# Side-chain swaps in a minibinder against the Hiyaavirus head-to-tail stopper

Target, the Hiyaavirus head-to-tail stopper (possibly one domain of it): MKQIPGFMMRHKIFVEPFIGTNAAGEVYGLKAEVKCHFIEKRQMVRNAQGEEVTSNSSYITTPDHRPKENSRVLTPTGGTAKVVAVEYNSWPGMDVPANTAVYLD

Starting design, an 81-residue minibinder: SEELERLLAYLREPLMAGEIRKANARIVRYMRKHGLSQEDIDWVKRVLGFWAALGFDSEELKREYTEELVGVFERLLRAAQ

Predicted starting complex, target first:
Amino acid sequence: MKQIPGFMMRHKIFVEPFIGTNAAGEVYGLKAEVKCHFIEKRQMVRNAQGEEVTSNSSYITTPDHRPKENSRVLTPTGGTAKVVAVEYNSWPGMDVPANTAVYLD
Amino acid sequence: SEELERLLAYLREPLMAGEIRKANARIVRYMRKHGLSQEDIDWVKRVLGFWAALGFDSEELKREYTEELVGVFERLLRAAQ
């Protein structure tokens, strides 16, 4: 199966999956590289609880990428950000999964 | 071919305007008329679906990505002939 053209996912980020919280603080799993299209754009989005939250950046990637909210992301601009919302998008009438959109604080 | 060049020209406007269903209809009609495989048609649809989700910081960047996408489709369509 042919892949999404590379020019559409020129950016690399690193995602540390959120596992949980213990007495020492938040626990993250192994860092993984994700190829994506990264955007710095302020947006209002809804999280898994249905609450509106502010996102200052986001990335779009393939639909198999499924990060938890609170996962930590090392952005292309050199900073870290927290996943505040995730959307799984498809196009009606095209009958295929299209992408995962991940919104960062 | 002249028909291919006309198709490629007709894809640019709807892509720039975000009219992805229109772009999809135009290229899929051409592909079916010219006997391209369902696998290639499905791939074009996936690419257009992903394209629809992209955000762009400027019209200049959107134009650059549009030309890249049209080039990808051109290469596919020429190779299948």
């Amino acid at each position: 199966m042919k892949q999404i053209p590379g020019f559409m996912m020129r950016h690399k980020i690193f995602v540390e999956p959120f596992i949980g919280t213990n007495a020492a603080g938040e626990v993250y799993g192994l860092k993984a590289e994700v190829k994506c299209h990264f955007i710095e754009k302020r947006q209002m989005v809804r999280n898994a609880q249905g609450e509106e939250v502010t996102s200052n950046s986001s990335y779009i990637t393939t639909p198999d990428h499924r990060p938890k909210e609170n996962s930590r992301v090392l952005t292309p601009t050199g900073g870290t950000a927290k996943v505040v919302a995730v959307e799984y998008n498809s196009w009606p009438g095209m009958d295929v999964p299209a992408n995962t959109a991940v919104y960062l604080d | 071919s002249e028909e291919l060049e006309r198709l490629l020209a007709y894809l640019r406007e709807p892509l720039m305007a975000g009219e992805i269903r229109k772009a999809n209809a135009r290229i899929v009609r051409y592909m079916r008329k010219h006997g391209l495989s369902q696998e290639d048609i499905d791939w074009v649809k996936r690419v257009l679906g992903f394209w629809a989700a992209l955000g762009f910081d400027s019209e200049e960047l959107k134009r650059e990505y549009t030309e890249e996408l049209v080039g990808v489709f051109e290469r596919l369509l020429r190779a299948a002939q």

The site on the target has three parts. The N-terminal stretch offers nonpolar I4, P5, F7, M8 and M9 between positively charged K2 and R10. Strands contribute H37, I60, T61, A98 and N99, and a loop carries W91, P92 and M94. The starting binder lays helix 3 across the site, with helix 2 at the target's W91 loop and helix 4 beside target F7 and R10.

Every structure and effect described here comes from computer prediction, and none is measured. Each mutant is made from the best binder so far, the incumbent, and compared with it. Swaps always name binder residues.

## 1. F50R+L69F

Binder F50, in helix 3, sits among target I4, M8, M9, I60, T61 and N99, while L69 in helix 4 rests on target F7. The predicted effect of F50R+L69F on binding is a large reduction.

The mutant finds no reliable placement on the target. Burying arginine's charge in a mostly nonpolar pocket is a likely cause, though the larger ring at 69 may contribute.

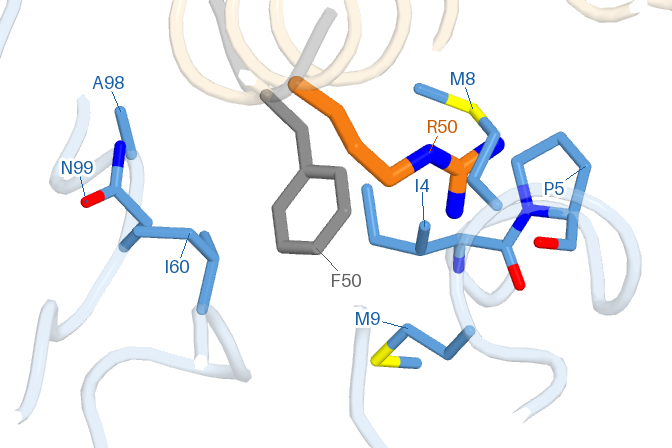
F50R overlaid on the earlier design's pose near target I4, M8, M9 and I60, with the old side chain gray, the new one orange and target residues blue. Each close-up shows one of several predicted models, with close polar atoms joined by dashes; the text counts only contacts that most of the models share.

## 2. G55N

Binder G55, in the loop after helix 3, hydrogen-bonds through its backbone to target H37. The G55N mutant is expected to be about as able to bind as the incumbent.

Asparagine keeps that bond, which needs no particular side chain, and adds a contact with target I39 that seems to be worth little. The swap is not kept.

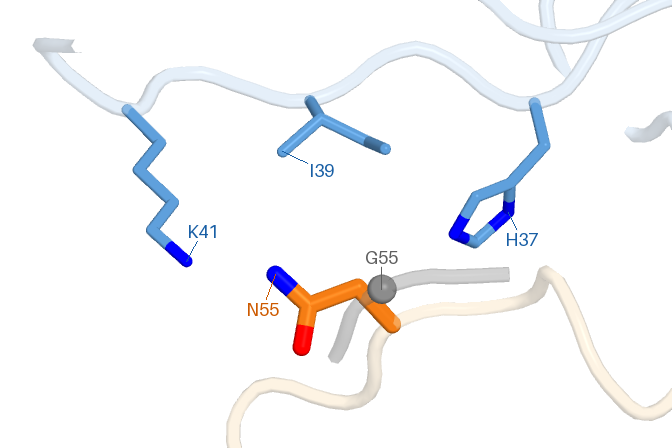
G55N with target H37, I39 and K41.

## 3. V47F+A52F

In helix 3, V47 touches target P5 and M8, and A52 touches target W91. V47F+A52F is worth a look, because it is predicted to impair binding severely.

No dependable complex emerges. Both original side chains are small and already reach the target, so there may be no room for a ring at one or both positions.

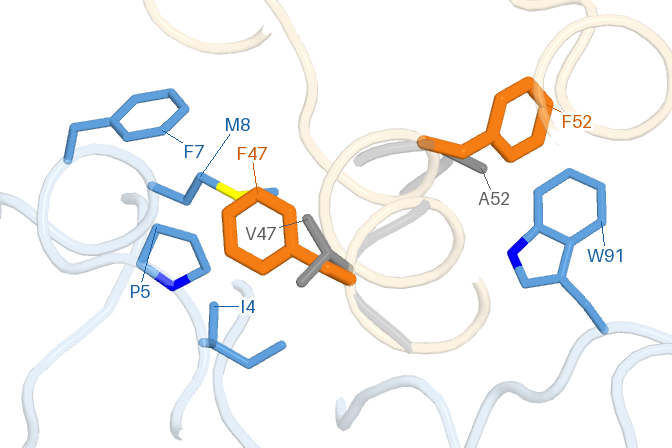
V47F+A52F overlaid on the earlier pose, with target P5, F7, M8 and W91.

## 4. E68R

Binder E68, in helix 4, lies against target F7 and forms a salt bridge with target R10. If E68R is made, binding is predicted to be comparable.

Arginine still touches target F7 but brings a like charge near R10, and binder V72 loses its contact with F7. The salt bridge apparently matters little, perhaps because water screens the charges. The starting design remains the incumbent.

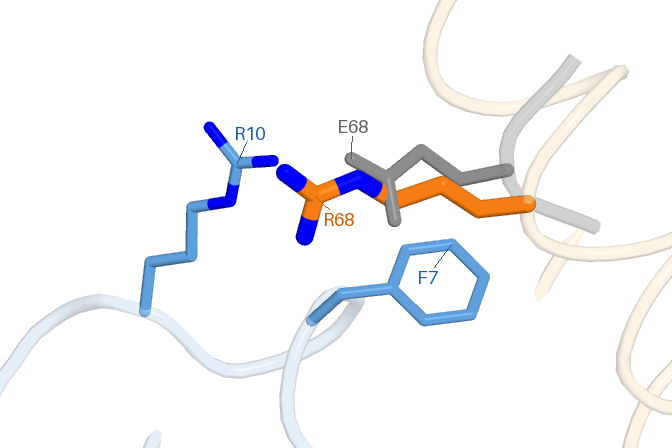
E68R with target F7 and R10.

## 5. L54K+L69Y

Binder L54, in the loop after helix 3, contacts target M8 and H37, and binder L69 contacts target F7. Judged against the incumbent, the computed effect on binding is a steep reduction.

The binder has no convincing position on the target. Lysine adds charge and tyrosine adds bulk and a hydroxyl, and either could disrupt the packing that leucine provides.

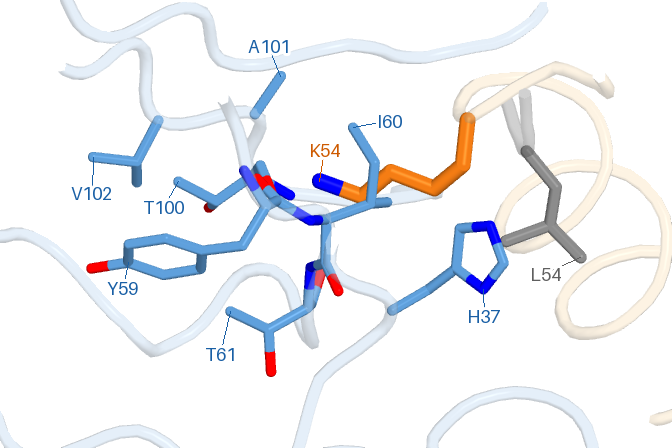
L54K overlaid on the earlier pose, with target H37, Y59, I60 and T61.

## 6. N24E

Binder N24, in helix 2, touches target M94. The N24E swap is predicted to leave the binder better able to bind.

Glutamate engages target W91 instead, lying against it and forming a hydrogen bond. Binder R21 also gains contact with target W91, binder R46 reaches target M94, and the backbone of binder G49 bonds to target N99. A carboxylate is a good partner for the NH of a tryptophan ring, which may help seat helix 2. This mutant becomes the incumbent.

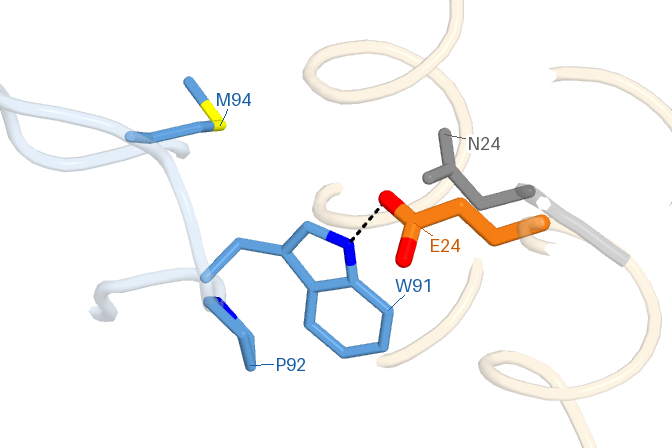
N24E with target W91, P92 and M94.

## 7. W51T+A52I

In helix 3, W51 rests on target M8 and A52 on target W91. The pair deserves attention because it sharply impairs modelled binding.

Threonine only grazes target M8, and isoleucine makes no lasting contact. Binder I20, R21 and E24 all lose their hold on target W91. The branched side chain at 52 may crowd that ring away from helix 2, although the loss of the aromatic at 51 could also be responsible.

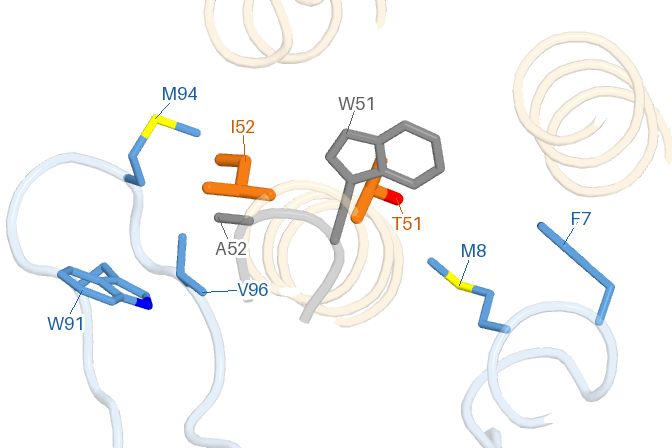
W51T+A52I with target F7, M8, W91 and M94.

## 8. L76W

Binder L76, in helix 4, only just reaches target K2. With L76W, binding is expected to be poorer.

Tryptophan lies against target K2, and binder K45 and R46 pick up target M94 and I4, respectively. However, binder W43 loses target P5, binder R46 loses target M1, and binder Y65 loses target R10. Bulk at this edge seems to shift the binder, trading established contacts for less useful ones.

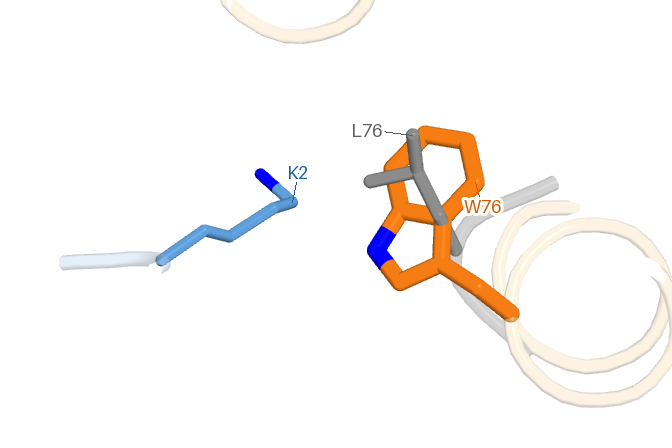
L76W with target K2.

## 9. L54M+L69E

In the incumbent, L54 touches target H37 and L69 touches target F7. The modelled effect of L54M+L69E is a large drop in binding.

No trustworthy bound arrangement appears. Methionine is a mild replacement for leucine, so suspicion falls more on the glutamate placed against the nonpolar ring of target F7, but the pair does not separate the two.

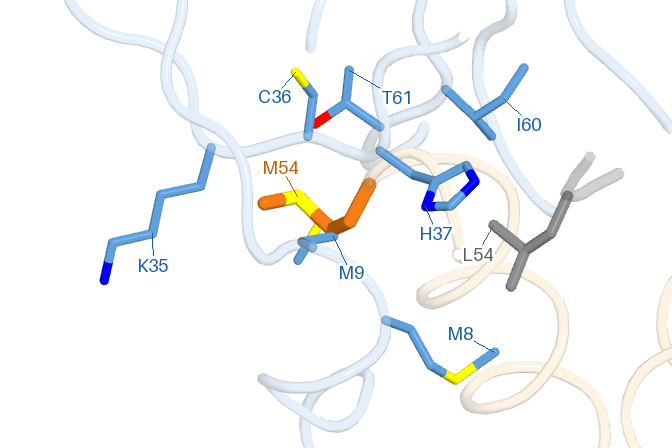
L54M overlaid on the earlier pose, with target M8, M9, H37 and I60.

## 10. E64W+L76R

Both positions are in helix 4, where E64 brushes target R10 and L76 brushes target K2. This mutant is predicted to be far less able to bind.

Its placement is uncertain, and such light contacts do not explain so large a loss. One possibility is that removing an acid and adding a base makes helix 4 less compatible with those two positive target residues.

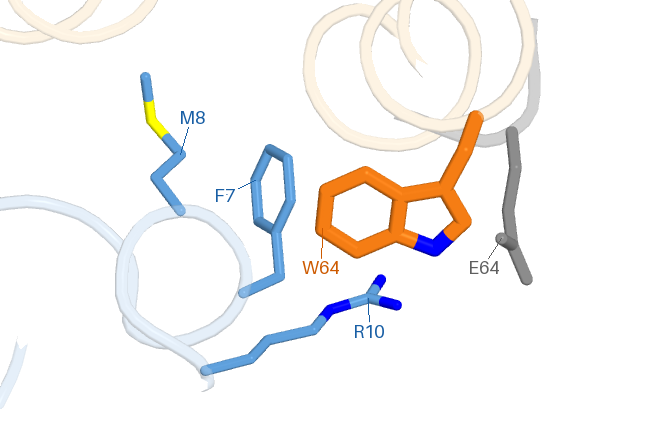
E64W overlaid on the earlier pose, with target F7, M8 and R10.

## 11. R46W+W51F

In helix 3, R46 touches target M1 and M94 and hydrogen-bonds to the backbone of target K2, while W51 rests on target M8. R46W+W51F is worth a look, because it improves predicted binding.

The new W46 fits among target Q3, I4, M94 and A98 and bonds to the A98 backbone. Binder F51 keeps the contact with target M8, which binder Y65 gains and V47 loses. Binder E24 retains only its hydrogen bond to target W91, and the bond from binder G49 to target N99 disappears.

The broad tryptophan ring plausibly helps by bridging the target's N-terminal stretch and its M94 region, though the swaps are not tested apart. Both join N24E in the incumbent.

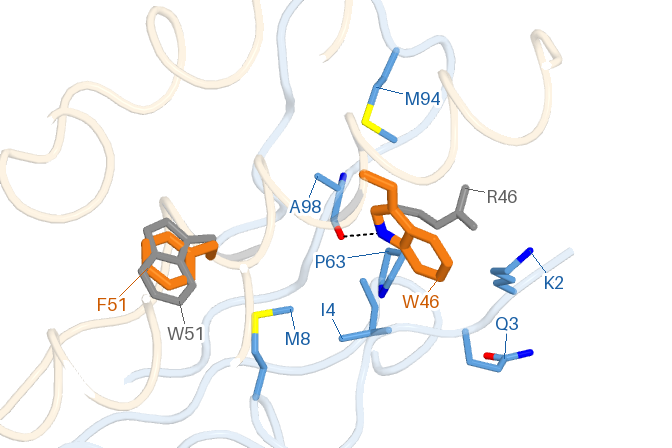
R46W+W51F with target Q3, I4, M8, M94 and A98.

## 12. A17R

Binder A17, in helix 1, has no consistent contact with the target. If A17R is made, computed binding stays comparable.

Arginine finds no partner either, probably because the position is too far from the site. Binder W46 gains a contact with target M1 without evident benefit, and the swap is not carried forward.

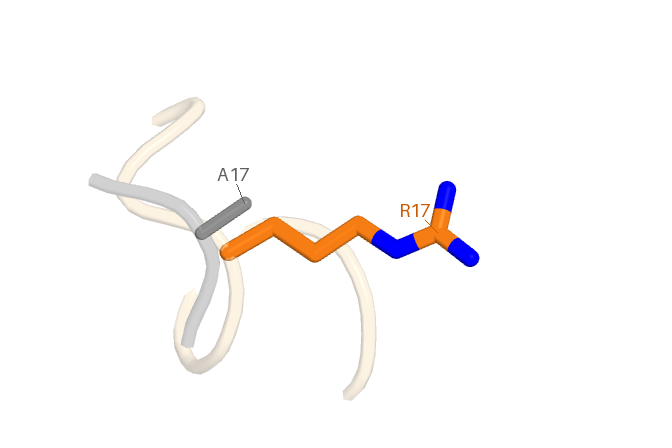
A17R, with no target residue near enough to be drawn.

## 13. F50R+A53Q

Binder F50 still fills the pocket lined by target I4, M8, M9, I60, T61 and N99. Nearby in helix 3, A53 skims target I60, N89 and N99. The expected effect on binding is a large reduction.

As in mutant 1, no reliable complex forms. The shared F50R swap strengthens the case that this pocket rejects charge, although glutamine at 53 could also crowd the target's strands.

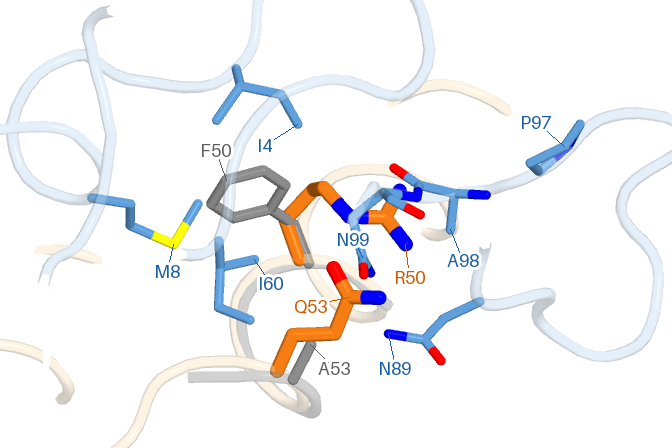
F50R+A53Q overlaid on the earlier pose, with target I4, M8, I60, N89 and N99.

## 14. R21M+L69K

Binder R21, in helix 2, lies along target W91 and P92, and binder L69 meets target F7. These swaps are predicted to leave the binder much less able to bind.

The bound position is unresolved. Phenylalanine, tyrosine, glutamate and now lysine at 69 all accompany this result, suggesting that leucine's shape matters as well as its nonpolar character. Each comes with a second swap, so this remains an inference.

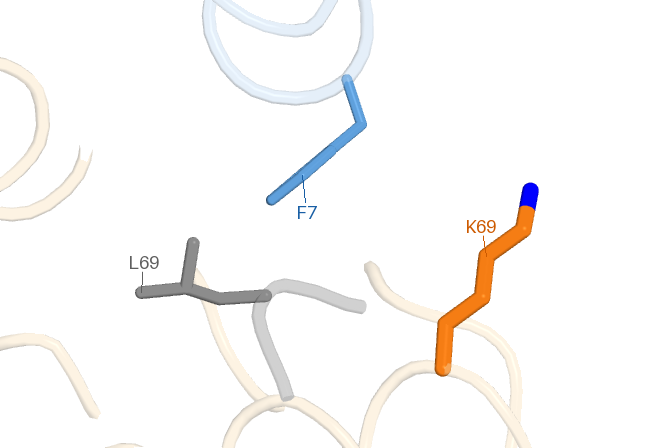
L69K overlaid on the earlier pose, with target F7.

## 15. W46N+E64L

Binder W46 contacts target Q3, I4, M94 and A98 and bonds to the A98 backbone. In this incumbent, E64 forms a salt bridge with target R10. The pair is of interest because it greatly impairs computed binding.

Asparagine scarcely reaches target I4, M94 and A98, leucine has no stable partner, and binder Y65 loses target R10. The emptied space at 46 and the lost charge pair probably share the blame.

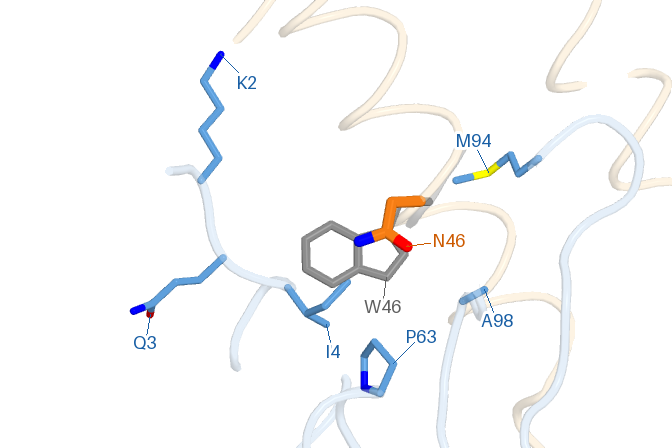
W46N with target Q3, I4, M94 and A98.

## 16. R21Y+E68K

Binder R21 rests on target W91 and P92, and binder E68 on target F7. With both swaps made, binding is expected to be comparable.

Tyrosine and lysine keep those contacts, though lysine puts a like charge near target R10. Binder Y65 gains a hydrogen bond to that arginine, while binder V72 loses target F7. Packing seems to matter more than charge at 21 and 68, unless opposing effects cancel. The incumbent stays.

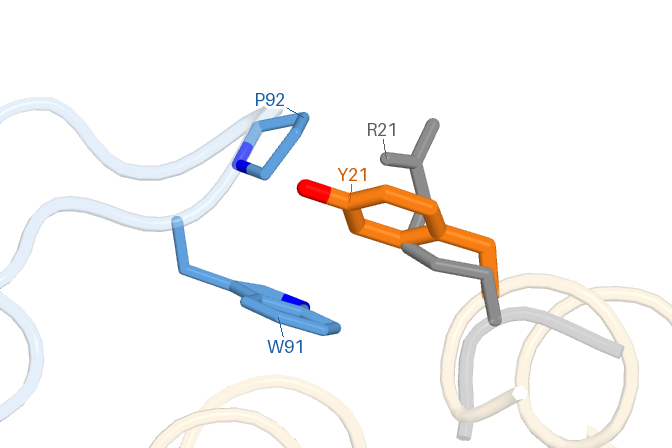
R21Y with target W91 and P92.

## 17. D40N+E64Q

Binder D40 in helix 3 and E64 in helix 4 form salt bridges with target K2 and R10, respectively. Against the incumbent, the predicted effect is a large reduction in binding.

The mutant settles into no clear position. Amides keep nearly the shape of the acids while removing their charge, so at least one of these negative charges probably matters.

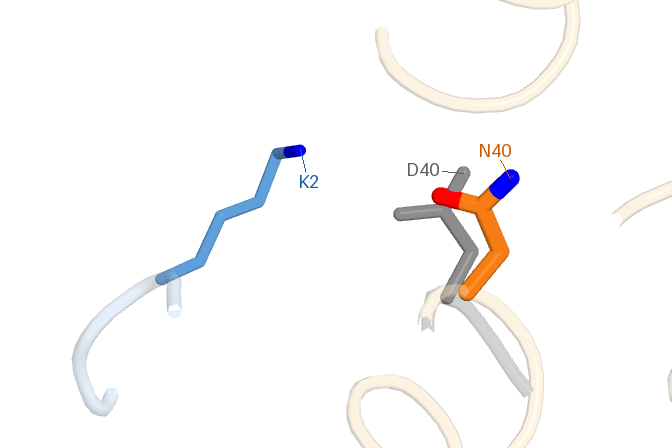
D40N overlaid on the earlier pose, with target K2.

## 18. W46L+G49M

In helix 3, W46 spans target Q3, I4, M94 and A98, while G49 lightly touches target W91 and N99. The mutant is modelled as far less able to bind.

Leucine keeps target I4, M94 and A98 but loses Q3 and the backbone hydrogen bond. Methionine presses on target W91 and A98, while binder R21 loses target P92, and binder E24 and A52 lose their bond and packing, respectively, with target W91. Methionine may wedge that loop away, leucine may be an inadequate substitute for tryptophan, or both.

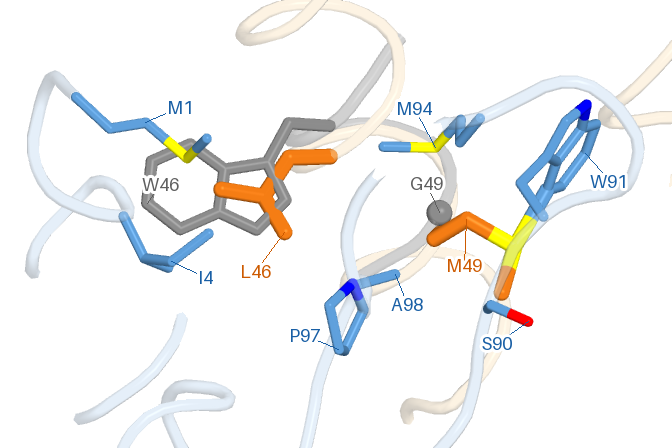
W46L+G49M with target I4, W91, M94 and A98.

## The final design

The best design is mutant 11, which carries N24E+R46W+W51F and is predicted to bind far better than the start, with a confidently modelled interface.

Final sequence: SEELERLLAYLREPLMAGEIRKAEARIVRYMRKHGLSQEDIDWVKWVLGFFAALGFDSEELKREYTEELVGVFERLLRAAQ

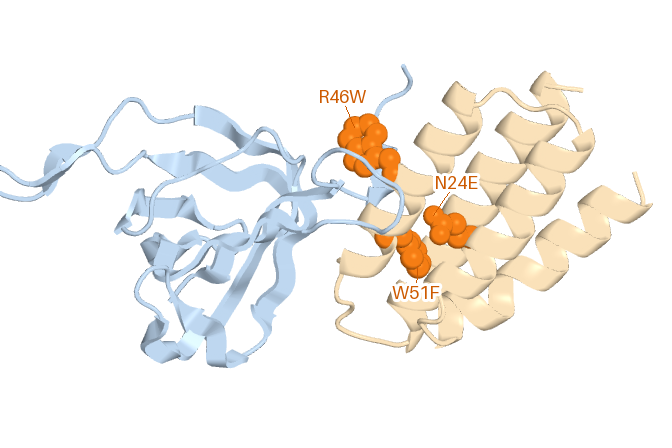
The final complex, with the target pale blue, the binder pale orange and side chains that differ from the start as orange spheres.

## What this target wants from a binder

The predictions favor an aromatic center on binder helix 3: tryptophan at 46 between target I4 and M94, phenylalanine at 50 in the pocket by target M8 and I60, and phenylalanine at 51 on target M8. Binder W43 and Y65 also make broad contacts, but are never varied. Around this center, the favored pattern has leucines at 54 and 69, glutamate at 24 bonding to target W91, and acids at 40 and 64 facing target K2 and R10. Only the gain from N24E is isolated by a single swap.

Binder positions 17, 21, 55 and 68 tolerate the swaps tried, without predicted benefit. Largely on the evidence of paired swaps, the predictions disfavor charge at 50, 54 or 69, small side chains at 46 or 51, added bulk at 47, 49, 52 or 76, and neutralizing the acids at 40 and 64 together.